A tryptophan on a helix near the end of the chain, with arginines close by, marks the binding site on this STAS/SEC14 domain-containing protein from Pseudomonadota. The binder is a 122-residue nanobody, numbered sequentially along its chain. All structures and outcomes here are computed predictions, plausible but untested by experiment.

Target sequence: MGHTVFLSDCGRFVGCRVHEDVTIERARRFTEDTVAFGKARRITLFLYDVRGARNIETVFHNYRFANEDMARLNVNRAGSVAVVTDPDDHSHDFVETAVRNAGYDVRMFGDYDSAVCWLLTRQRPALGAQQ

Starting nanobody: QVQLQESGGGLVQAGGSLRLSCAKSGRTGSIEAVGWFRQAPGKEREFVAAINVSDDYTNYADSVKGRFTILRDKGMNTAYLQMNSLEPEDTAVYYCAALLERRRGRPGFAFWGQGTQVTVSS

Here is the predicted structure of the unmutated complex.
Amino acid sequence: MGHTVFLSDCGRFVGCRVHEDVTIERARRFTEDTVAFGKARRITLFLYDVRGARNIETVFHNYRFANEDMARLNVNRAGSVAVVTDPDDHSHDFVETAVRNAGYDVRMFGDYDSAVCWLLTRQRPALGAQQ
Amino acid sequence: QVQLQESGGGLVQAGGSLRLSCAKSGRTGSIEAVGWFRQAPGKEREFVAAINVSDDYTNYADSVKGRFTILRDKGMNTAYLQMNSLEPEDTAVYYCAALLERRRGRPGFAFWGQGTQVTVSS
């Protein structure tokens, strides 16, 4: 079952390795766990590693996830999210677009270290974000 | 295609200093970030430092904070890693990475140099 949440070695981002193909129910679960882990540590930078896991959810449910579930799960709009995919896996493309259009700072990467490079150069969120 | 070349590595005594350079050449899109990573023998490559090109925001691994400084020369397409108070544990091959700005429909990839060896003797 279905994901592993971890603190990065550098301590500045929370990671989630997703082990199973993504449905909306599974996405709600791993997002909730990952957000809670980050909140407990005052971390607003996140990496979701979905290599080997395809998004098998419908466009409608992915749109609803981006526009309803992320708010309900208290995903921080001032935070940043990297998604690591297999380079030829396009199944996550729609949800990434929908999440970005919903106002979240999200970007997909074809390898882990490229995502780290991006995450660790994101400007800190507005005044009042976790210090 | 972006091509990166590191230079400035070498052998230095503990407590010494080195400055690494990362020169970018070739036709490129806009660079969003430059990073330094290192890999010691038998270990995974690890993050060292990064700089955002638009506002020069920087971040450092805890193990190098206060000792290393990432800099860039906006006019010369060159990034630097100033390494002070070097310790034997800093011995590694150092790689620079350049991340292009996001383009829709494409996963991001950093472009990597070939690496430069830094050896710190005790």

That tryptophan is W118, on the helix running from D113 to T121. The nanobody's framework lies against this helix, CDR1 and CDR2 meet its far end, and CDR3 follows the target strand from R107 to F109. Each step mutates the working design, meaning the best one so far.

The first step combines L99Q and R102I in CDR3. Should they be adopted, the target is predicted to be held far more weakly. Binder L99 rests on the target's F109 and W118, while R102 forms a salt bridge with target E96. The variant has no reliable bound structure, perhaps because it makes a hydrophobic contact polar and removes a charge pair at once.

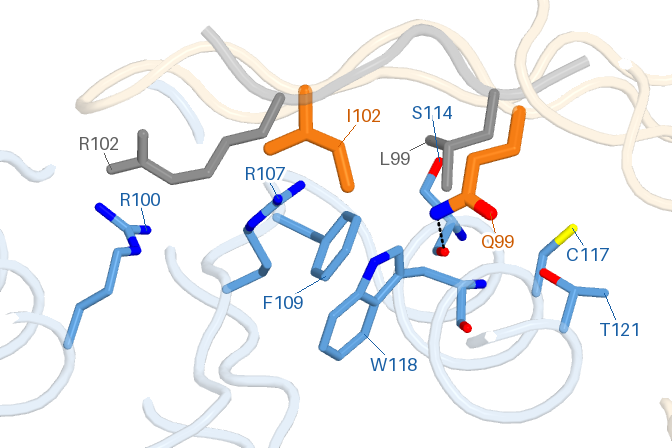
L99Q and R102I near target R100, R107, F109 and W118, with old side chains in gray, new ones in orange and target residues in blue. Each close-up shows one of several predicted models, with close polar atoms joined by dashes; the description keeps to bonds found in a majority of the models.

A33Q in CDR1, together with A110N in CDR3, is expected to weaken binding greatly. The two alanines sit against the target helix, A33 at T121 and A110 at S114. No dependable complex emerges, and either larger, polar replacement could be responsible.

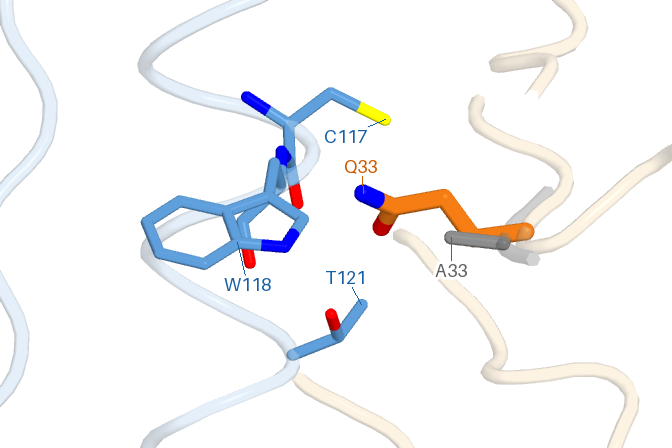
A33Q beside target C117, W118 and T121.

For the binder carrying A50M in CDR2 and L99G, modelled association is strongly disfavored relative to the working design. A50 only grazes target C117 and T121. Methionine may crowd that spot, while glycine strips away the side chain covering target F109 and W118, but the variant's placement is too uncertain to tell.

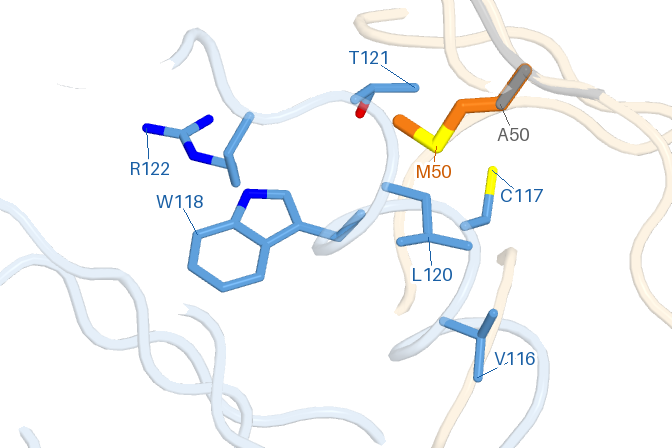
A50M, overlaid on the earlier design's pose, with target residues V116 to W118 and L120 to R122.

In the G108D variant, a CDR3 change, predicted recognition of the target improves. The glycine makes backbone hydrogen bonds with target M108 and G110. Aspartate keeps them, adds a salt bridge to target R107 and leans on target F109, while binder P107 gains contact with target M108. An acid beside an arginine plausibly explains the gain, and G108D enters the working design.

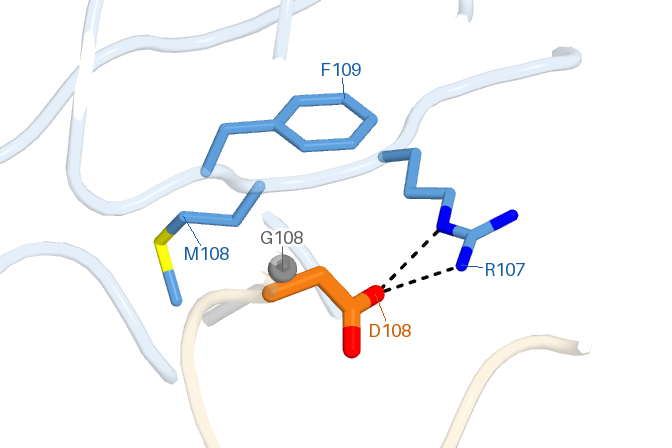
G108D alongside target R107, M108 and F109.

The F109Y variant, also in CDR3, is computed to bind about as tightly as the working design. Phenylalanine touches target P87 and G110, whereas tyrosine keeps only G110, and binder Y57 loses contacts with target Q123 and P125. The added hydroxyl finds no hydrogen-bond partner on the target, and F109 stays.

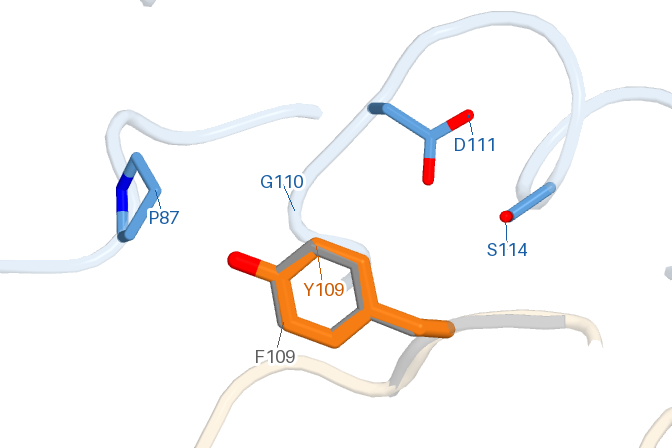
F109Y among target P87, G110, D111 and S114.

Put simply, L99Q with R102H makes the modelled binder stick much less tightly. Glutamine merely brushes target R107, F109 and W118, where leucine is in close contact. Histidine still meets target R107 but loses arginine's salt bridge to E96 and its contact with R100. Binder E32 also loses its hydrogen bond to W118, and framework F37 and F47 each lose a helix contact, suggesting a general loosening.

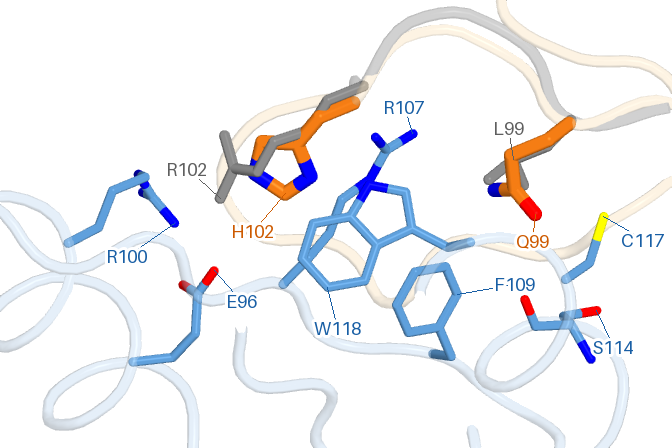
L99Q and R102H with target E96, R100, R107, F109 and W118.

Should E32Y be adopted in CDR1, the predicted hold on the target becomes far weaker. The glutamate forms salt bridges with target R107 and R122 and a hydrogen bond with W118. Neutral, bulky tyrosine cannot pair with the two positive charges, which probably explains why no convincing bound arrangement is found.

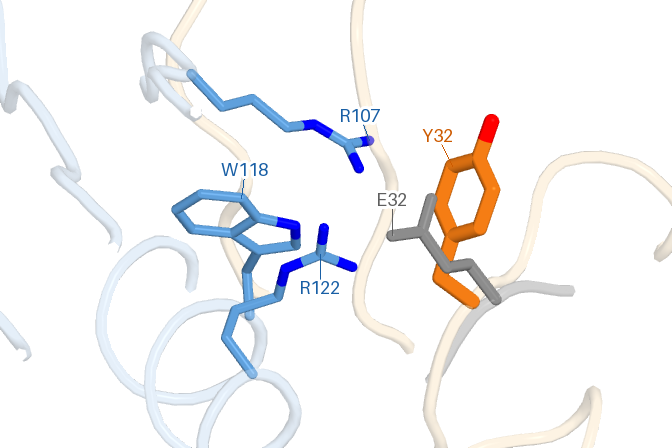
E32Y, overlaid on the earlier design's pose, near target R107, W118 and R122.

A33P with A110L is expected to weaken binding sharply. The alanines contact target T121 and S114, and the variant cannot be placed on the target with confidence. Proline might distort CDR1 next to E32, or leucine might crowd the helix; this step alone cannot separate the two.

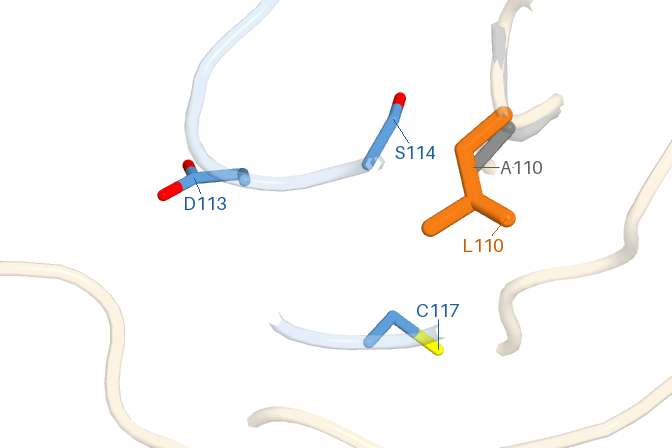
A110L beside target D113, S114 and C117.

With L99Y and D108M, predicted association is strongly disfavored. Tyrosine keeps only target W118 of leucine's three partners. Methionine preserves the backbone hydrogen bonds at 108 and lies against target R107 and F109, but gives up the salt bridge. Binder L100 also loses its backbone hydrogen bond to R107, so CDR3 appears less well seated.

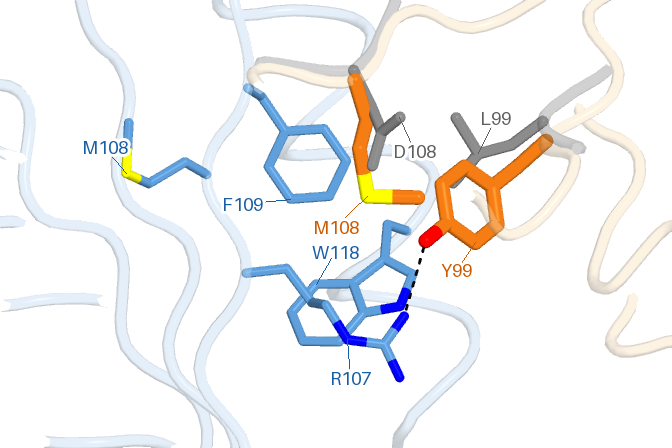
D108M and L99Y with target R107, M108, F109 and W118.

In the R106E variant, computed recognition roughly equals that of the working design. Either side chain at this CDR3 position only skims target M108, which is probably why reversing the charge matters so little. Binder Y57 loses its contact with target P125, and the mutation is not kept.

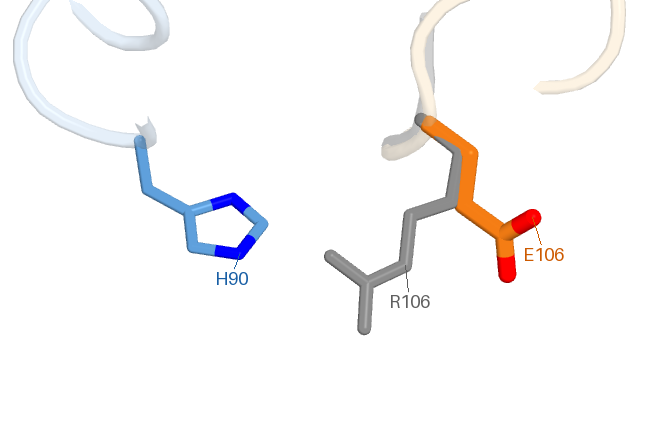
R106E shown with target H90.

The variant with Y57F in CDR2 and E101K in CDR3 is predicted to bind more tightly than the working design. Phenylalanine keeps contact with target T121 and Q123 and adds R122, while giving up R124, P125 and a hydrogen bond to the Q123 backbone. Position 101 stays at the fringe of target R107 with either charge. The contacts do not clearly explain the gain or assign it to one mutation. Both are carried forward.

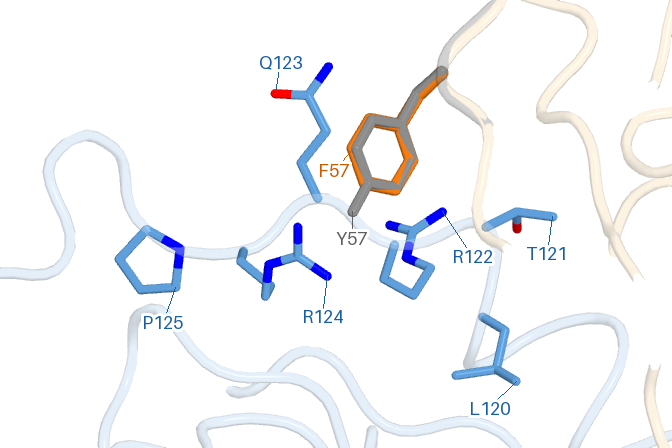
Y57F against the target stretch from L120 to P125.

D108G with A110L makes the binder stick more tightly in the model. The restored glycine keeps the backbone hydrogen bonds but loses the salt bridge to target R107 and the contact with target F109. Leucine retains alanine's backbone hydrogen bond and contact with target S114, and reaches D113 and C117 as well. Broader coverage of the helix may outweigh these losses and a few elsewhere, though neither mutation is isolated here. The result also points to proline as the likelier problem in the earlier A33P and A110L pair. Both mutations join the working design.

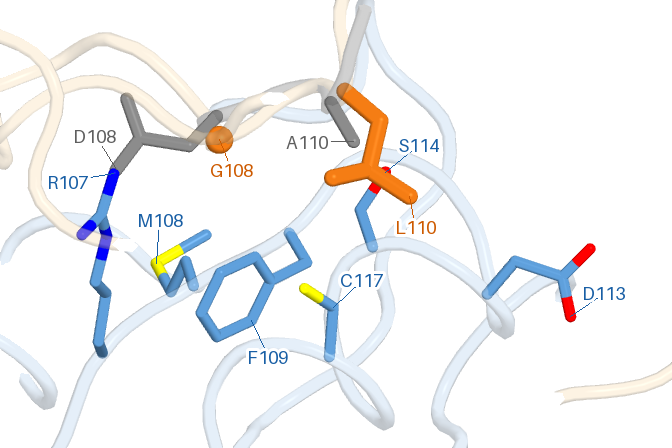
D108G and A110L with target R107 to F109, D113, S114 and C117.

Should A33Y and F57I be adopted, the target is expected to be held much more weakly. Binder A33 and F57 both touch target T121, and the ring extends to R122 and Q123. No trustworthy complex results. This is another setback involving a larger residue at 33, suggesting little room there, although losing the ring at 57 may contribute.

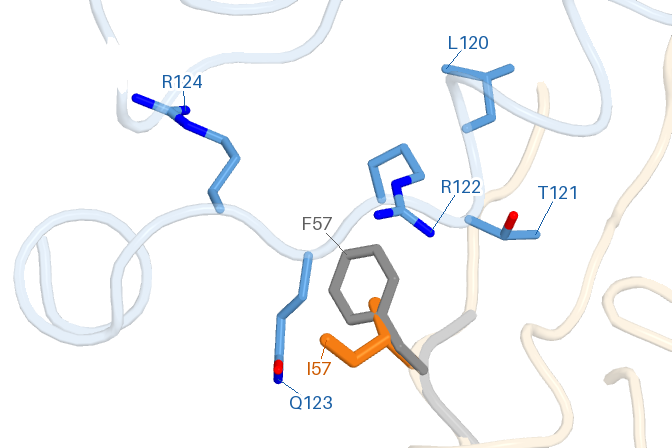
F57I, overlaid on the earlier design's pose, with target L120 to R124.

L99Y on its own is expected to weaken binding severely. Leucine fits against target R107, F109 and W118, whereas tyrosine yields no reliable docking. Since smaller, polar and aromatic replacements all appear in poor variants, the site seems to need leucine's size and shape as well as its hydrophobicity.

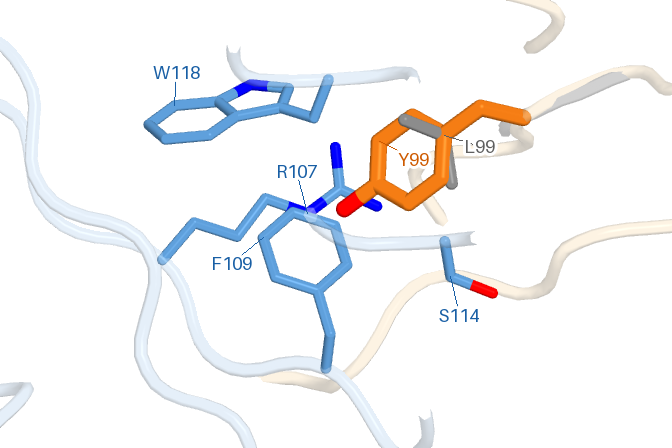
L99Y, overlaid on the earlier design's pose, among target R107, F109, S114 and W118.

For the binder carrying D55L and F57R in CDR2, modelled association is disfavored. Position 55 remains peripheral, near target Q123 before and R122 after. Arginine at 57 leaves the ring's contacts with target T121 to Q123 for R124 and P125, where repulsion from R124 may count against it. Binder N52 shifts its hydrogen bond from the backbone of T121 to the side chain, and A33 and F47 lose their contacts with T121 and V116, respectively.

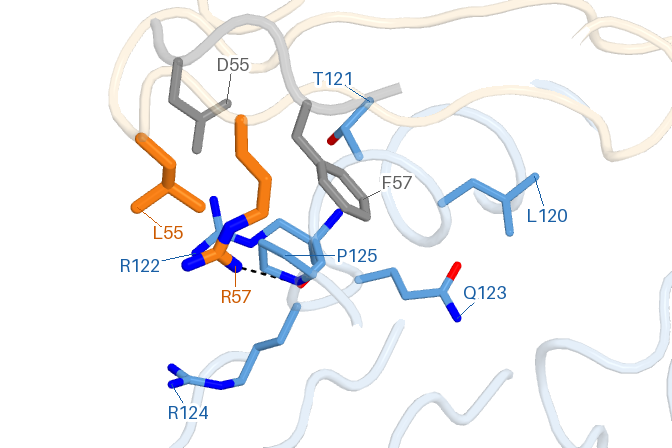
F57R and D55L along target L120 to P125.

In the variant with A50Y and the CDR3 mutation G105Q, predicted recognition is far poorer. Tyrosine gains contacts with target L120 and T121 and a hydrogen bond to the L120 backbone. However, binder E32 loses its links to W118 and R122, and A33 comes away from T121, as though the ring pushes CDR1 off the helix. Position 105 stays marginal, moving from near target H90 and D93 toward R107, though an effect on loop shape is possible.

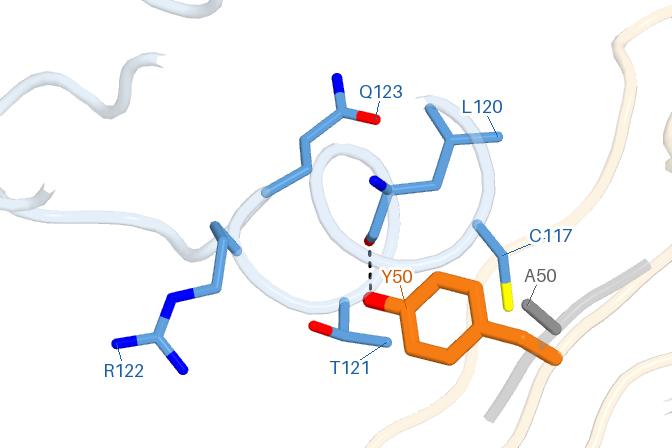
A50Y beside target C117 and L120 to Q123.

The best design overall carries Y57F, E101K and A110L, with position 108 back at glycine. It is predicted to bind far better than the starting nanobody, and its modelled interface is confident.

Final sequence: QVQLQESGGGLVQAGGSLRLSCAKSGRTGSIEAVGWFRQAPGKEREFVAAINVSDDFTNYADSVKGRFTILRDKGMNTAYLQMNSLEPEDTAVYYCAALLKRRRGRPGFLFWGQGTQVTVSS

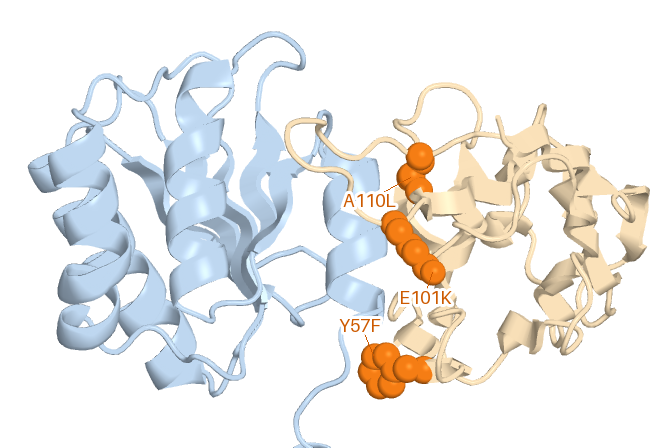
The final complex, with the target in pale blue, the binder in pale orange and side chains that differ from the start as orange spheres.

The predictions favor a binder that surrounds target W118 with an acid at 32, which also pairs with R107 and R122, and a leucine at 99, which also covers target F109. In CDR3 they favor backbone hydrogen bonds from position 108 to the target strand, with either glycine or aspartate, and leucine at 110 against the helix, a gain seen alongside glycine at 108. Arginine at 102, paired with target E96, and an aromatic ring at 57 belong to the best design, though both are only tested in combination. Framework F37, F47 and W112 on the helix, and D62 paired with target R12, also contribute contacts but are never varied.

The predictions argue against tyrosine at 32 or 99 and, less directly, against polar residues or glycine at 99, anything larger than alanine at 33 or 50, and a positive charge at 57. Tyrosine at binder position 109 and charge reversal at 106 are expected to make little difference.